Designing a minibinder for a Streptomycetaceae transcriptional regulator

A tryptophan on one of the target's helices stands out in this site, among aliphatic side chains, several arginines and a short strand. The target is a transcriptional regulator from Streptomycetaceae, or possibly one domain of it, and the binder has 65 residues in three helices.

Target sequence: MEARLKYLTNSPAGYQAMERAGISVTPRTLFAWLAGDRDPNKANRSRIDAAYRDIRRRNIAKSLKKRLANNGRGTRVEVHPLDQGRVPNQNQRALNVRRINIRPGQWGHLVDAWARGDIAEMDAIWEGIAEDAIGSDWGAYVMVAGVGFGA

Starting binder: MTLDEFRELVTIYRKQGLTAEQAGMKVIEENRDKLTPQQAAVYMIALFADALEDEYNKENGLPSQ

A model of the two together, with the target as the first chain:
């Protein structure tokens, strides 16, 4: 709790996240929380956690978009083909792992959707990227492994 | 399978020492009947972003989550 409050109060953006989460307390109360003199109630602990997650995701999204833009070049990912063992023999194809380049604008949309937790939007954005880069066979690819991501 | 369920399974393998990529690929291979190809791709992207968030938090002395 204490570390999350310190993170939130370290910038104007953090205070804005607290406001978006519905935290409405006096500065005196906020100072008492930071000093450990009083503890937030259950509802305000939940709002603090939500505000913390909100601003943390916004901050990492900014950093991640800059990294993935790669000075305007974008960043490549690997896409892996479906297991051909489930395809009838006459329909089986020799598909290879492919590297596709995702442009800065496309990365920006994906990262922003990730930061909001908007999986449906991520699905829609990915479908467009995959169709453009891979073409009509994009549905034969089942998994993304990143080049340039550290994990 | 939902993204949250995927994340829970990935965490099990991450605790065993697998990287985010290794854990994610393993969960997908073991649960292919519960994922569409599109879900598997999107979930791996989300997992990579989650892993970078964890590194950002560690580098800045912030709690995981």
């Amino acid at each position: 709790m204490e570390a999350r409050l310190k993170y939130l109060t370290n910038s104007p953006a953090g205070y804005q996240a607290m406001e978006r989460a519905g935290i409405s307390v006096t500065p005196r109360t906020l100072f008492a929380w930071l000093a450990g003199d009083r503890d937030p109630n259950k509802a305000n602990r939940s709002r603090i956690d939500a505000a913390y997650r909100d601003i943390r995701r916004r901050n990492i999204a900014k950093s991640l978009k800059k990294r993935l833009a790669n000075n305007g070049r974008g960043t490549r990912v690997e896409v892996h083909p479906l297991d051909q063992g489930r395809v009838p023999n006459q329909n089986q194809r020799a598909l290879n792992v492919r590297r596709i380049n995702i442009r800065p604008g496309q990365w920006g949309h994906l990262v922003d959707a990730w930061a909001r937790g908007d999986i449906a939007e991520m699905d829609a954005i990915w479908e467009g990227i995959a169709e453009d880069a891979i073409g009509s066979d994009w549905g034969a690819y089942v998994m993304v492994a990143g080049v340039g991501f550290g994990a | 399978m939902t993204l949250d369920e995927f994340r829970e399974l990935v965490t099990i393998y991450r605790k065993q020492g697998l990287t985010a990529e290794q854990a994610g690929m393993k969960v997908i291979e073991e649960n292919r009947d519960k994922l569409t190809p599109q879900q598997a791709a999107v979930y791996m992207i989300a997992l990579f972003a989650d892993a970078l968030e964890d590194e950002y938090n560690k580098e800045n002395g912030l709690p995981s989550q």

All structures and outcomes here come from a model, so they are plausible forecasts that no experiment has checked. Each variant is made from, and compared with, the incumbent, the best design so far. Edits always refer to the binder.

1. What does F48Y do on helix 3? Prediction: a gain, and it is kept. Phe48 lies against the target's Val144, Ala145 and Phe149. Tyr48 retains Ala145, meets Val147 and hydrogen-bonds to the backbone of Gly146. The added hydroxyl probably helps by pairing with an available backbone group.

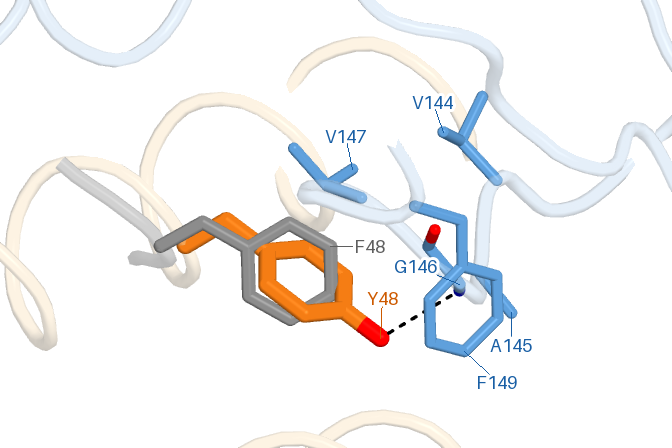
F48Y near the target's Ala145, Gly146 and Val147, with the old side chain gray, the new one orange and target residues blue. These views use one predicted model apiece and draw its polar contacts as dashes; the text goes by what most predictions agree on, which may be fewer bonds.

2. How does L52D fare, one turn along? Prediction: it outperforms the incumbent in silico and is adopted. Leu52 rests on the target's Leu64 and Arg67, whereas Asp52 forms a salt bridge with Arg67, which the binder's Glu55 gives up. Charge pairing may explain the gain, though contacts also change at the binder's tail.

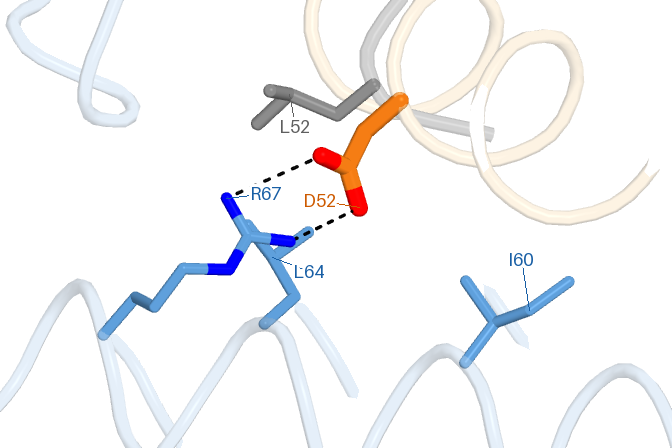
L52D beside the target's Ile60, Leu64 and Arg67.

3. What follows from I28V/A49F/E53M, on helices 2 and 3? Prediction: the set is computed to be favorable and carries forward. Ala49 touches only the target's Trp114, but Phe49 reaches into a hydrophobic pocket that also includes Leu64, Leu68, Trp107, Leu110, Val111 and Met122. Met53 gives up salt bridges to the target's Arg56 and Arg57 while staying on Ile60 and Trp114, and Val28 still meets Met143. Filling the pocket is the likeliest cause, but no edit is tested alone.

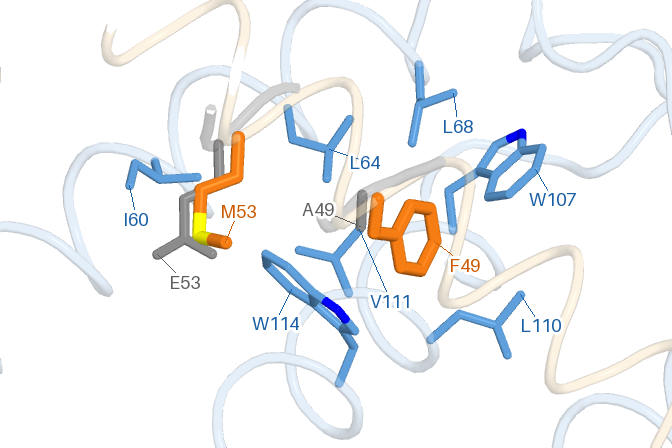
A49F and E53M among the target's Ile60, Leu64, Trp107 and Trp114.

4. Does D50N, on helix 3, matter? Prediction: a loss, so Asp50 stays. Both side chains hydrogen-bond to the target's Trp114, and asparagine also leans against it. The contacts do not explain the result, although removing a negative charge near the target's arginines could contribute.

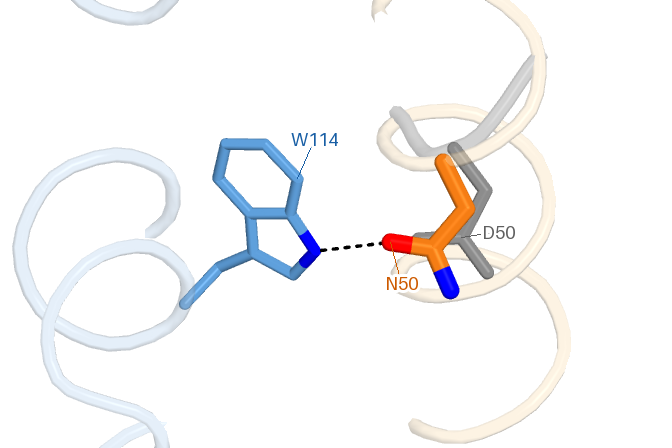
D50N next to the target's Trp114.

5. What about E29A on helix 2? Prediction: no appreciable change, and the incumbent stands. Neither glutamate nor alanine holds a lasting contact with the target here.

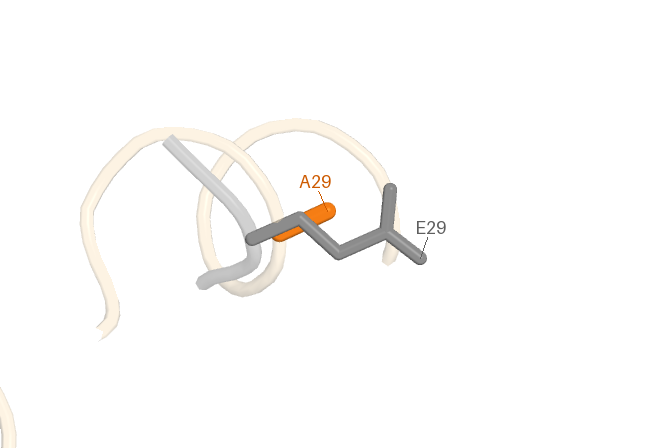
E29A, with no target residue near enough to draw.

6. And E29A/A51T/D52L/K58E, mostly on helix 3? Prediction: a gain, making this the new incumbent. Leu52 trades the salt bridge for nonpolar contact with the target's Leu64, Arg67 and Leu68. Thr51 grazes Phe149 and Ala151, while binder positions 29 and 58 stay clear. The pose shifts, moving helix 2 off the target's Met143 and bringing the binder's Glu21 to the Phe149 backbone. Leucine may suit position 52 better now that Phe49 is nearby, but credit belongs to the whole set.

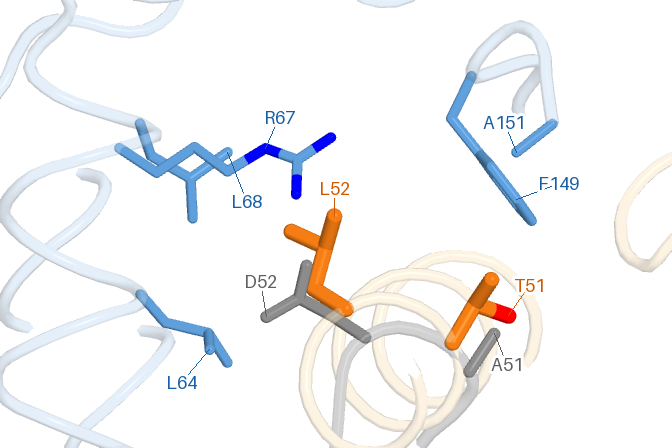
D52L and A51T near the target's Leu64, Arg67, Leu68 and Phe149.

7. How does R7V/F49L/Y56M, on helices 1 and 3, compare? Prediction: it underperforms in silico and is dropped. Leu49 no longer reaches the target's Leu68, Leu110 or Met122. Val7 loses a glancing touch on Trp114, and Met56 adds Leu64 and Arg67 to its neighbors. A less completely filled pocket is a plausible cause, though the binder also loses contacts with the target's Arg56.

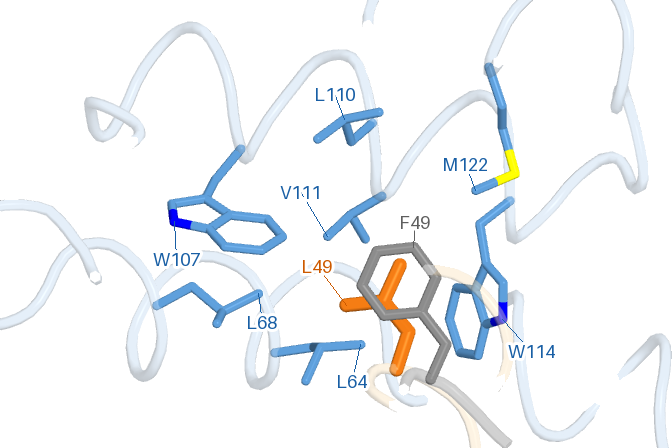
F49L among the target's Leu68, Leu110, Trp114 and Met122.

8. What happens with Y56S alone, late in helix 3? Prediction: the edit is computed to be unfavorable, and Tyr56 remains. Tyrosine covers the target's Ile60 and Ser63, whereas serine only brushes Ile60, and the binder's tail loosens from the target's Arg56. Serine seems too small to cover this helix face.

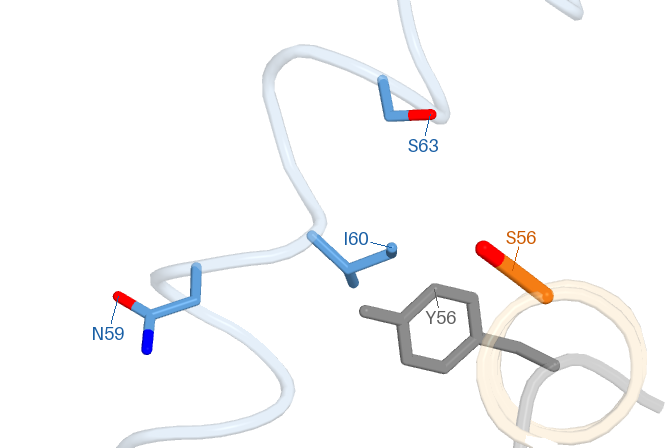
Y56S opposite the target's Asn59, Ile60 and Ser63.

9. What is the effect of Y43F on helix 3? Prediction: essentially none, and it is not adopted. Either ring just skims the target's Ile119, so the hydroxyl appears to contribute little.

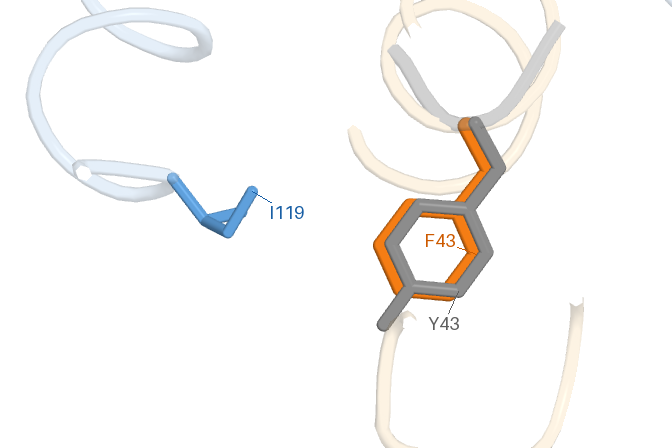
Y43F near the target's Ile119.

10. Where does T51W, on the same helix, lead? Prediction: a tie, leaving Thr51 in place. Tryptophan turns a faint contact with the target's Phe149 into real packing, but the binder's Met25 leaves His80 and its Gln65 leaves Ile60. These changes may cancel.

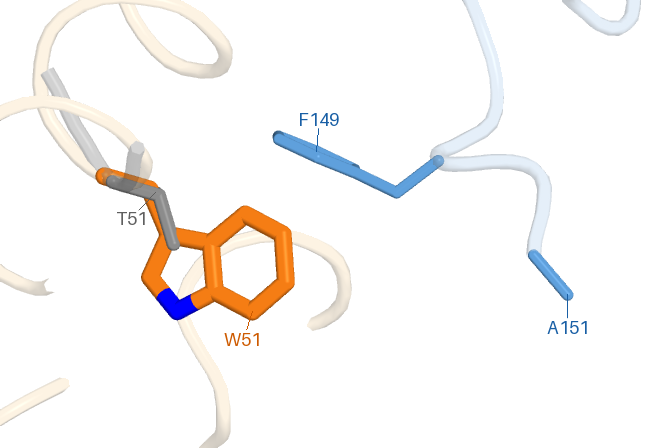
T51W beside the target's Phe149 and Ala151.

11. How does M53S, also on helix 3, turn out? Prediction: about level, so Met53 stays. Serine keeps the target's Trp114 but loses Ile60. Elsewhere, the binder's Glu21 loses its bond to the Phe149 backbone, while its Ala41 gains one to Val142. A long side chain seems optional at position 53.

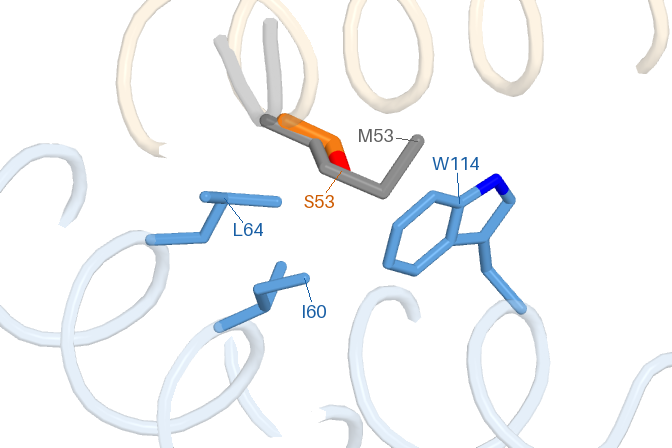
M53S near the target's Ile60, Leu64 and Trp114.

12. What comes of L3I/V28I/Q38Y/Y48M, across all three helices? Prediction: no clear difference, and the incumbent holds. Met48 leaves the target's Leu68 and Trp107, where Tyr48 now sits, for Val147 and Gly148, keeping Phe149. Tyr38 extends from Asp123 to Glu127, Trp138 and Val142. Ile3 still meets Ile119, and Ile28 has only a light hold on Ala145. Gains and losses could be masking each other.

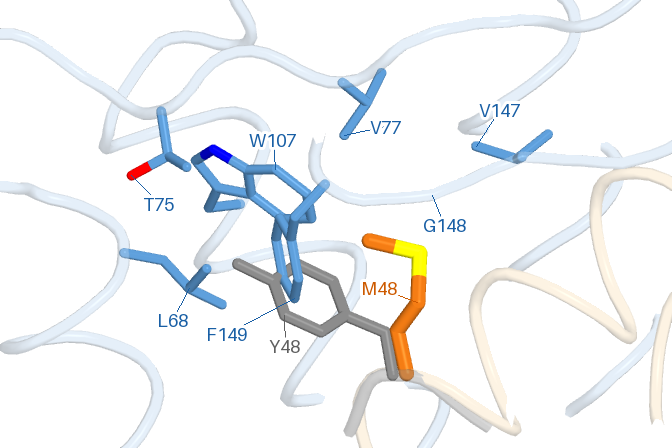
Y48M among the target's Leu68, Trp107, Val147 and Phe149.

13. How does D50E, on helix 3, compare? Prediction: it is computed to be neutral and is set aside. Glutamate loses the hydrogen bond to the target's Trp114 and scarcely touches it. Since asparagine keeps that bond yet does worse, negative charge may matter more than the bond.

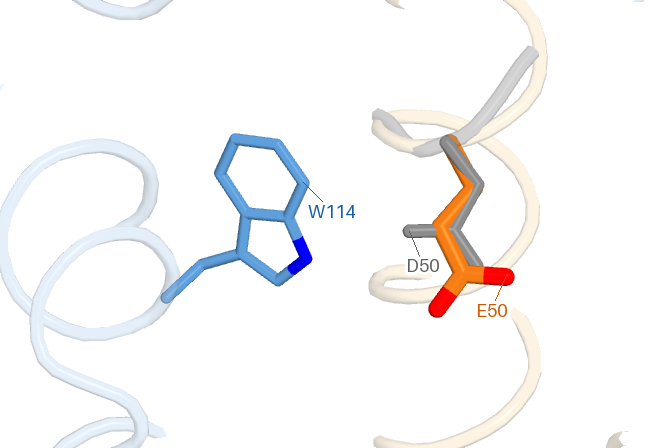
D50E next to the target's Trp114.

14. What does the charge reversal E55R do on helix 3? Prediction: little changes, and Glu55 is retained. A salt bridge to the target's Arg67 becomes a meeting of like charges. The contacts suggest a cost that does not appear, perhaps because water screens this pair.

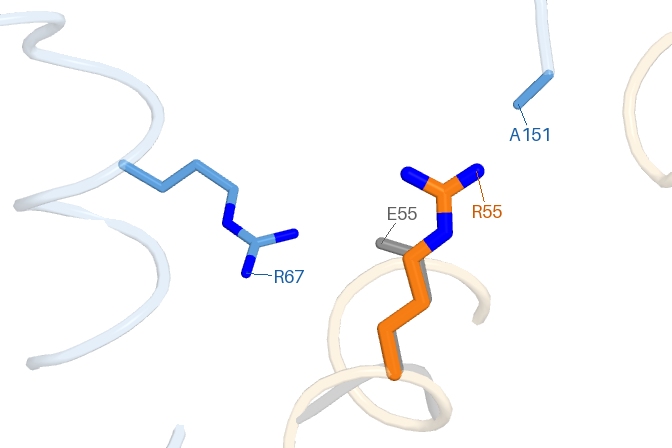
E55R near the target's Arg67 and Ala151.

15. What about R32E/Q38R/E55D/Y56R, on helices 2 and 3? Prediction: a loss, and the set is discarded. Arg38 gains salt bridges to the target's Asp123 and Glu127. However, Glu32 sits near the like-charged Asp83, and Asp55 loses Arg67. The binder's Arg56 touches Ile60 and hydrogen-bonds to Ser63, but brings positive charge to an arginine-rich helix. Any of these costs might outweigh the new bridges.

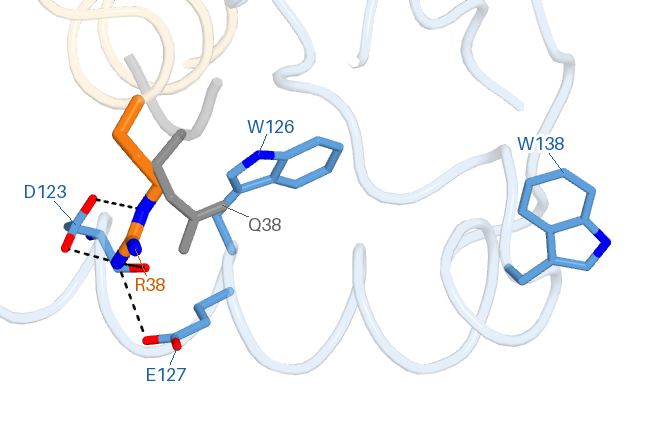
Q38R near the target's Asp123, Trp126 and Glu127.

16. How does F49I/M53E/L62E, on helix 3 and the tail, perform? Prediction: it underperforms in silico, so the incumbent is unchanged. Ile49 keeps only the target's Trp107, Val111 and Trp114, and the pose shifts. Glu53 still lies on Ile60 and Trp114, while Glu62 leaves Tyr7 and forms a salt bridge with the target's Arg56. Poorer pocket filling is again suspected, though not isolated.

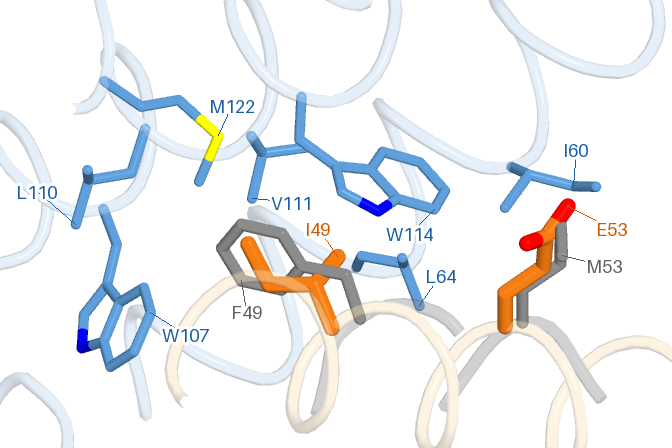
F49I and M53E among the target's Ile60, Leu64, Trp107 and Trp114.

17. What results from R7I/E21S/A40P/A46S, spread over the three helices? Prediction: the combination is computed to be unfavorable and is not kept. Ser21 still bonds to the target's Phe149 backbone and adds Ala151, but loses Gly148 and Gly150. Ile7 makes no stable contact, and positions 40 and 46 remain marginal. Proline could strain helix 3, and the binder's Val42 and Phe49 lose Trp126 and Met122 respectively, but the cause is uncertain.

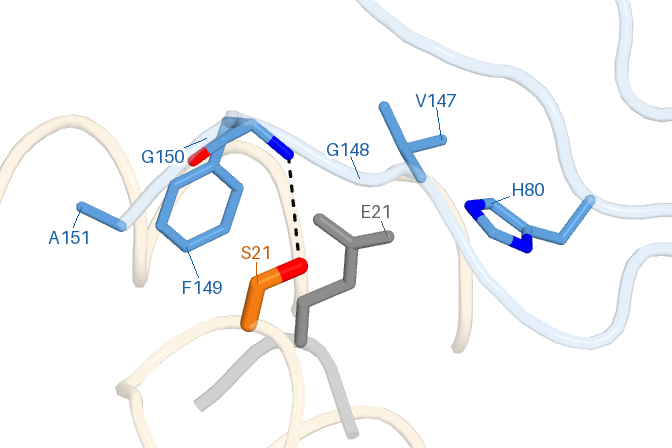
E21S beside the target's Gly148, Phe149, Gly150 and Ala151.

The best design overall is variant 6, a large predicted gain over the start, with a confidently modelled interface. It carries I28V/E29A/F48Y/A49F/A51T/E53M/K58E, with position 52 back at leucine.

Final binder: MTLDEFRELVTIYRKQGLTAEQAGMKVVAENRDKLTPQQAAVYMIALYFDTLMDEYNEENGLPSQ

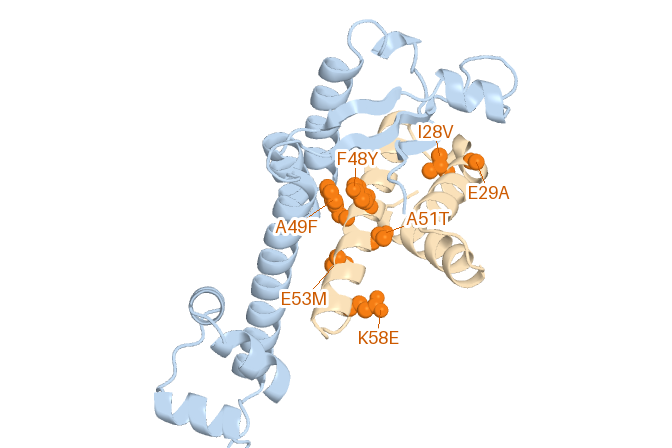
The whole final complex, with the target pale blue, the binder pale orange and side chains that differ from the start as orange spheres.

What does this target want? The predictions favor a hydrophobic face on binder helix 3, centered on phenylalanine at 49 in the pocket lined by the target's Trp107 and Trp114. Around it they favor tyrosine at 48, a large side chain such as tyrosine at 56 over the target's Ile60, and an acid at 50. Position 52 does well as aspartate or leucine, depending on context. The binder's Val42 and Ile45 cover the target's Met122 and Trp126, and its Glu21 bonds to the backbone around Phe149, though none is tested alone.

Binder positions 29, 43, 51, 53 and 55 tolerate the single edits tried. The predictions argue against serine at 56, asparagine at 50 and, less directly, smaller aliphatic residues at 49. They also warn against trading hydrophobic packing for extra salt bridges on the assumption that bridges will compensate.